# Nanobody Side Chains at the Surface of Tim9

The target is Tim9, a subunit of the mitochondrial inner membrane import machinery of Neurospora crassa.

Target sequence: MDGLTAAESRELDQRLQKRQVKEFMSVFGNLVDNCFTACVDDFTSKALSGRESGCISRCVLKSMSTQTRLGERFGELNAAMTAEMQRR

Starting nanobody sequence: QGQLVESGGGLVQPGGSLRLSCADAGSTIRFPPLAWYRQAPGKERELVARIRGDSSTKYADFVKGRFTISRDNAKSTLYLQMNSLKPEDTAMYYCARFALKGGEKKSYWGQGTRVTVSA

The two are predicted to dock like this:
Amino acid sequence: MDGLTAAESRELDQRLQKRQVKEFMSVFGNLVDNCFTACVDDFTSKALSGRESGCISRCVLKSMSTQTRLGERFGELNAAMTAEMQRR
Amino acid sequence: QGQLVESGGGLVQPGGSLRLSCADAGSTIRFPPLAWYRQAPGKERELVARIRGDSSTKYADFVKGRFTISRDNAKSTLYLQMNSLKPEDTAMYYCARFALKGGEKKSYWGQGTRVTVSA
Repeated sequence: MDGLTAAESRELDQRLQKRQVKEFMSVFGNLVDNCFTACVDDFTSKALSGRESGCISRCVLKSMSTQTRLGERFGELNAAMTAEMQRR
Repeated sequence: QGQLVESGGGLVQPGGSLRLSCADAGSTIRFPPLAWYRQAPGKERELVARIRGDSSTKYADFVKGRFTISRDNAKSTLYLQMNSLKPEDTAMYYCARFALKGGEKKSYWGQGTRVTVSA
């Protein structure tokens, strides 16, 4: 730790932020995919119907309100983003 | 790319049975929506049966209780048990997996297995 330059410290911070975003996107993407598996109605169209989209959205929001891990990751990303914005 | 591989097709007499299998080694989501489609020469591809992530099933009207879709999630394998087969069931049978990508439904298809029902 004592041997890091300012440039090295910034690089470590960027790598940590990228990892946190990647973890959030993975967890969120899995949640969306799971909700899709229960909500899909029309197998003949590429476009999501309004009903399918609404079903997925409600499922994701419900799961987010009950999942501690997703909420913890979202909070960590908000804190990191807020800290980065304030460094300007 | 999804690696969907169908098997179990063949030649069978009217009234006979076949069990189709589809190995889905490339899926990255648990319990994806899966379906069987069929296409006879000169006809459009049509849904036979589908199973969603919650295990709910739906069958085309022409199935009339003769076919049963199922899956083994531990083996990532989709099945179609086909009983009381008729000559009009002669077709290439495809399994399909569906996923959400970029806000759109994306389908992944196998190469198909041929079913021929003939005396």

The site on Tim9 comprises a helical stretch from V32 to A38, a loop from V40 to L48, and the helical residues E52 and I56. Numbering runs sequentially along each chain, without an antibody scheme. All structures and outcomes here are computed predictions, plausible but untested by experiment.

Each candidate alters the parent sequence, meaning the best nanobody so far.

## The CDR loops at the target's helix and loop

Problem: What do R52I and G53T, both in CDR2, do to the starting design?

Solution: The candidate ranks about level and is set aside. R52 hydrogen bonds to the backbone of target V40, and G53 to that of target T37. Both bonds go, but I52 rests against target T37 and F43, while binder F31 and R50 form new hydrogen bonds that may compensate.

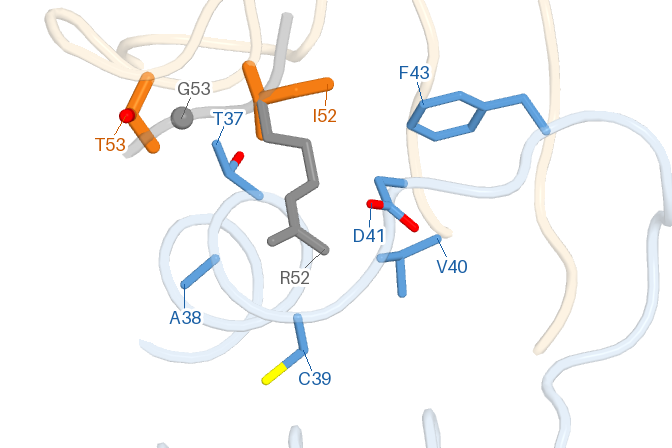
R52I and G53T near target T37, V40 and F43, with old side chains gray, new ones orange and target residues blue. In every panel, a dashed line is a polar contact in that particular model; the text goes by what most predictions agree on, which may be fewer bonds.

Problem: How do P33L in CDR1 and F98L in CDR3 fare?

Solution: They bring no appreciable predicted change, so the parent sequence stays. P33 lies against target F36, T37, V40 and F43, whereas L33 reaches only F43. L98 keeps the phenylalanine's contact with target F43 and adds F36, perhaps redistributing the nonpolar packing.

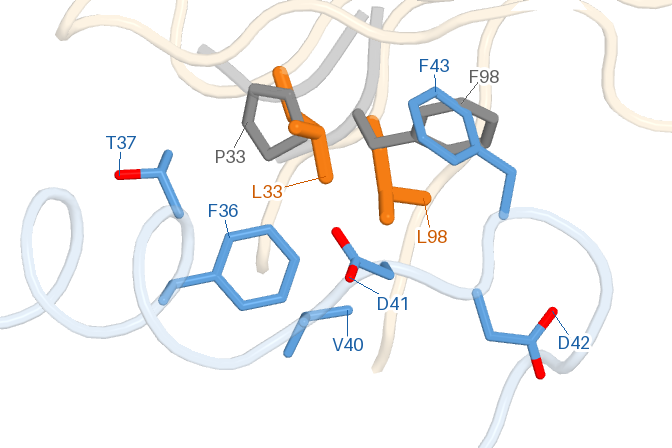
P33L and F98L beside target F36, T37, V40 and F43.

Problem: What follows from G53Q in CDR2 with F98R in CDR3?

Solution: The ranking holds steady, and neither is kept. The nanobody shifts, position 53 loses its backbone bond to target T37, and binder P33 loses most of its packing. R98 still meets target F43 and adds a hydrogen bond to the D41 backbone, while binder R30 forms a salt bridge with target D33, possibly offsetting the losses.

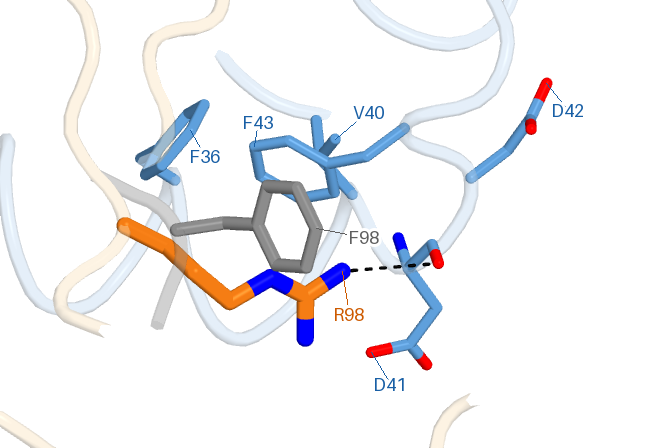
F98R with target F36, D41 and F43.

Problem: How does R52K alone in CDR2 compare?

Solution: It roughly ties with the parent sequence, which is retained. Lysine gives up arginine's contacts with target V40 for a hydrogen bond to the target A38 backbone and a salt bridge with D41, apparently an even trade.

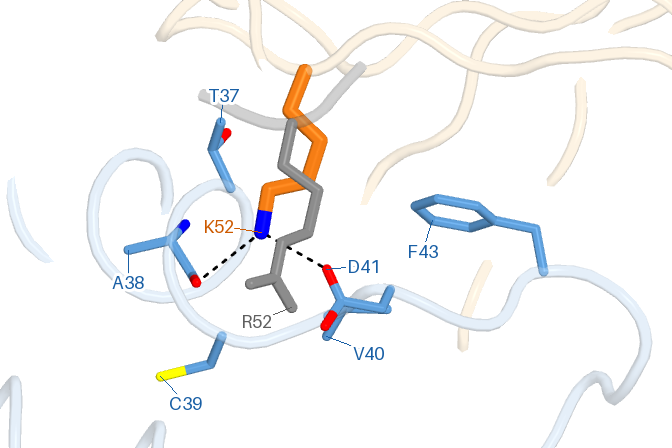
R52K near target A38, V40 and D41.

Problem: What is the effect of P33Q in CDR1?

Solution: It is neutral in silico and is not adopted. Glutamine loses proline's packing against target F36 and V40 but keeps T37 and F43. New hydrogen bonds to the target backbone at T37 and V40 may make up the difference.

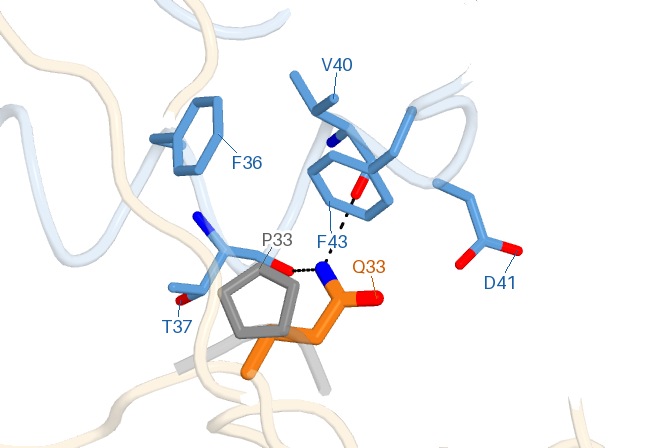
P33Q among target F36, T37, V40 and F43.

Problem: What happens when R52K is combined with A99Q in CDR3?

Solution: The candidate ranks higher and becomes the parent sequence. In place of arginine's contacts with target V40, K52 lies against target T37, bonds to its backbone and pairs with D41. Binder K105 gains a salt bridge with target D42. Since R52K alone is neutral, A99Q appears to tip the balance in this background, although position 99 only grazes target F36 before and after.

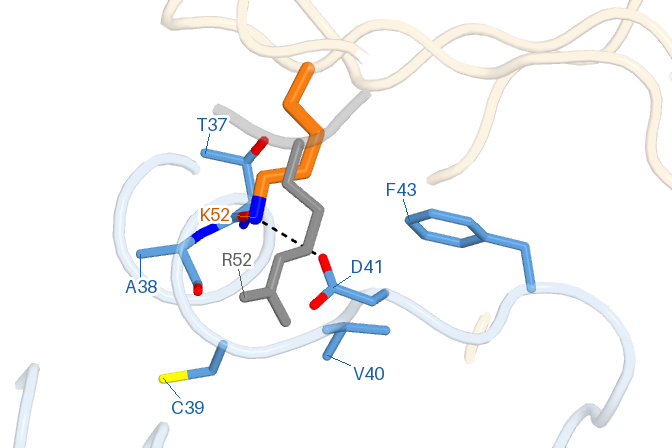
R52K beside target T37, V40 and D41.

## CDR3 and the rim of the interface

Problem: How do L100V and K105Y, both in CDR3, affect the ranking?

Solution: They produce a large predicted loss and are dropped. In the parent sequence, L100 nestles against target F36, L48 and I56. K105 forms salt bridges with target D42 and E52 and hydrogen bonds along the target loop. The candidate cannot be placed reliably. Valine's shorter reach and tyrosine's lack of positive charge could each contribute.

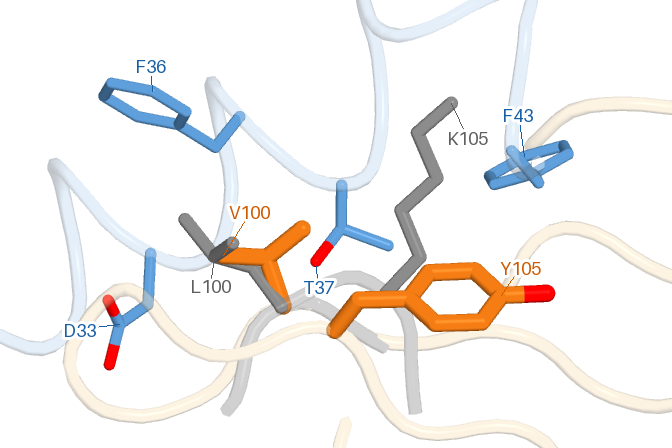
K105Y and L100V, with the old binder overlaid on the new pose, near target D33, F36, T37 and F43.

Problem: Where does a candidate with S56D in CDR2 and E104R in CDR3 rank?

Solution: It outperforms the parent sequence in silico, and both changes carry forward. Binder position 56 has no stable target contact with either side chain, and 104 only brushes target K46, so their contacts do not explain the result. The effect may be indirect: binder K52 gains contacts with target V40 and F43, and binder I29 with target D33.

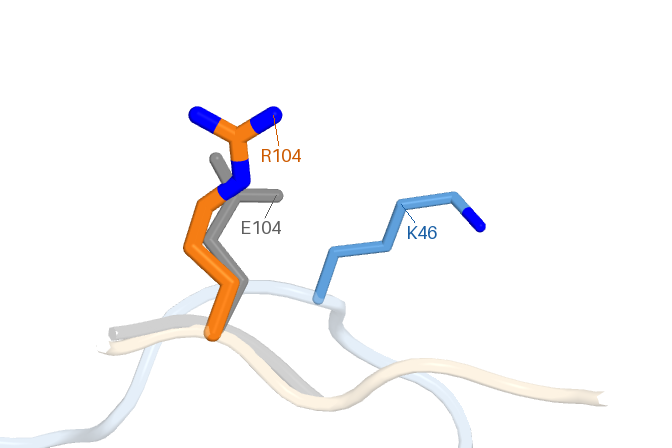
E104R beside target K46.

Problem: What does S107G in CDR3 do?

Solution: It gives a predicted gain and joins the parent sequence. Neither serine nor glycine here steadily touches the target. Elsewhere, binder framework residue Y37 gains a hydrogen bond to target T44 and binder R50 meets target F43, though binder D56 approaches the like-charged target D41. Glycine's backbone freedom may let the loop settle more comfortably.

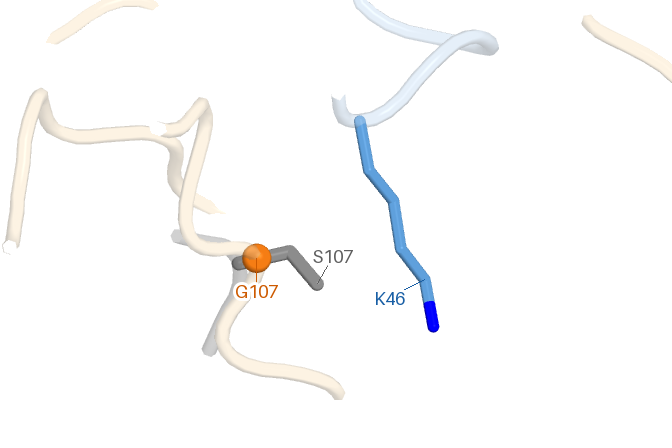
S107G shown with target K46.

Problem: How does F98W in CDR3 perform?

Solution: It ranks lower, so F98 stays. Both rings contact target F36 and F43, but with tryptophan, binder Y37 loses its bond to target T44 and binder L100 leaves target I56. A hydrogen bond that binder Q99 makes to target D33 in the parent sequence also goes. The larger ring may displace its neighbors.

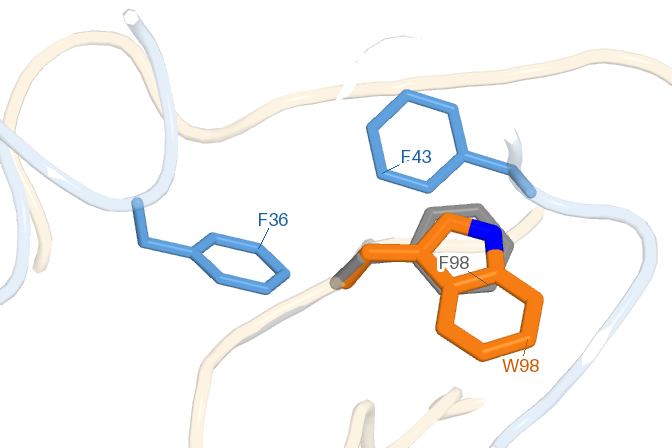
F98W against target F36 and F43.

Problem: What comes of P32A in CDR1 with the reversion R104E in CDR3?

Solution: The pair underperforms in silico and is discarded. Binder position 32 has no lasting target contact, and 104 still only skims target K46. The bonds from binder Y37 to target T44 and binder Q99 to target D33 disappear. Lost proline rigidity or the reversed charge could be responsible.

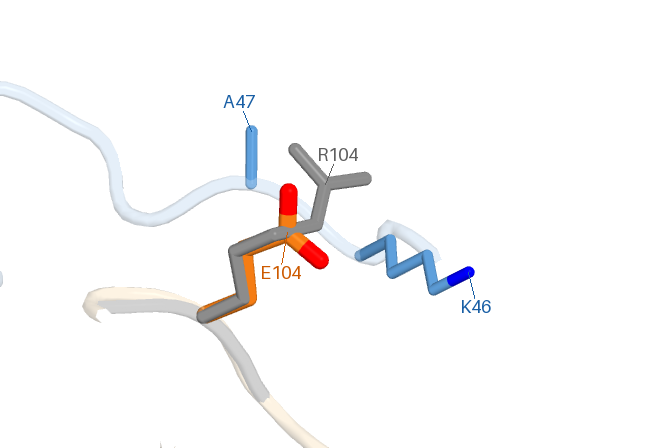
R104E near target K46 and A47.

## Around the target's acidic side chains

Problem: What is the outcome of K52V in CDR2 with K105H in CDR3?

Solution: The candidate ranks far lower, and both lysines stay. In the parent sequence, K52 pairs with target D41, and K105 with target D42 and E52. Valine is nonpolar and histidine is shorter and mostly uncharged, which may explain why no dependable pose emerges. Their separate effects are unknown.

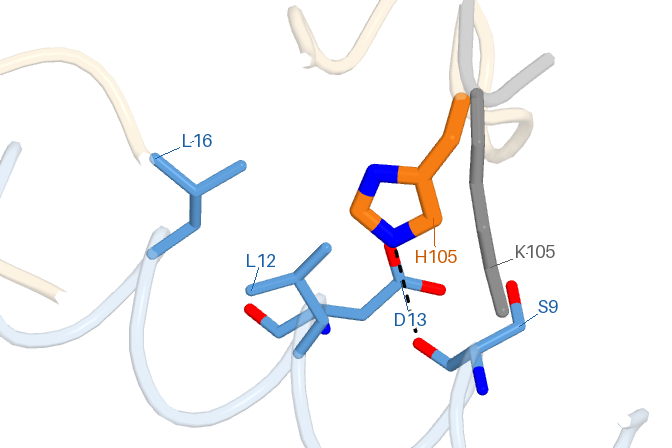
K105H, with the old binder overlaid on the new pose, near target S9, L12, D13 and L16.

Problem: How do I29Y and P33T, both in CDR1, compare with the parent sequence?

Solution: The result is a predicted loss, and neither is kept. Binder position 29 moves from target D33 to N30. T33 keeps target F43 but loses proline's contacts with F36 and T37, while binder R50 and K52 both leave target F43. Thinner coverage of this aromatic patch may matter, although P33L loses similar contacts in an earlier, level-ranking pair.

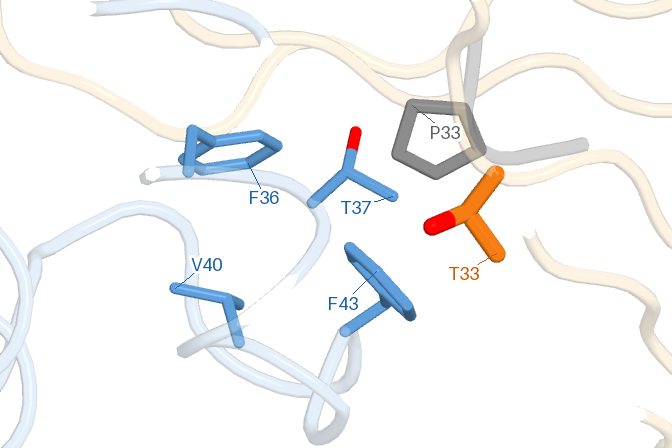
P33T among target F36, T37, V40 and F43.

Problem: What do P33Y in CDR1 and Q99K in CDR3 do together?

Solution: They underperform by a wide margin in silico and are rejected. Y33 retains target T37 and F43 and bonds to D41, but loses F36. K99 loses glutamine's hydrogen bond to target D33 and forms no salt bridge despite its opposite charge. Binder Y37, R50 and K52 also lose contacts, suggesting a wider disturbance that either change could cause.

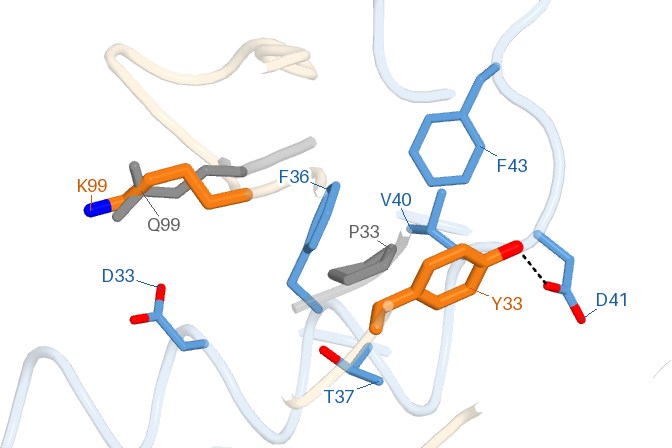
P33Y and Q99K with target D33, F36, T37, D41 and F43.

Problem: How does I29F in CDR1 fare?

Solution: Its rank is essentially unchanged, and I29 stays. Phenylalanine leans on target D33 as isoleucine does, so the ring seems to add little.

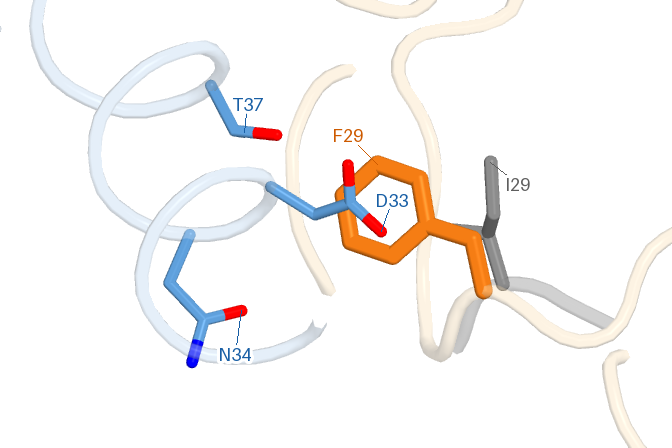
I29F near target D33, N34 and T37.

## The whole interface

The best design carries R52K, S56D, A99Q, E104R and S107G. It ranks far higher than the start, and its interface is predicted with moderate confidence.

Final nanobody sequence: QGQLVESGGGLVQPGGSLRLSCADAGSTIRFPPLAWYRQAPGKERELVARIKGDSDTKYADFVKGRFTISRDNAKSTLYLQMNSLKPEDTAMYYCARFQLKGGRKKGYWGQGTRVTVSA

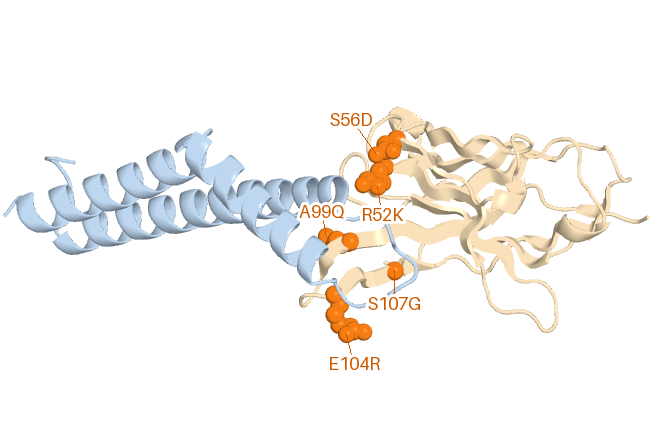
The final complex, with the target pale blue, the binder pale orange and side chains that differ from the start as orange spheres.

The predictions favor a nonpolar center flanked by positive charges. Binder P33 and F98 cover target F36 and F43, while binder L100 extends the packing to target L48 and I56. Long, positive side chains suit the acidic surroundings: binder K52 pairs with target D41, binder K105 pairs with target D42 and E52, and both bond to the target backbone. Polar binder residues Q99 and Y37 supply hydrogen bonds to target D33 and T44, respectively. At the binder's rim, glycine is favored at 107, as is D56 together with R104.

The predictions disfavor tryptophan at binder position 98 and, most strongly, the pairs that remove K105 or combine P33Y with Q99K. I29Y with P33T and P32A with R104E are also disfavored, though none of these pairs assigns the loss to a single change.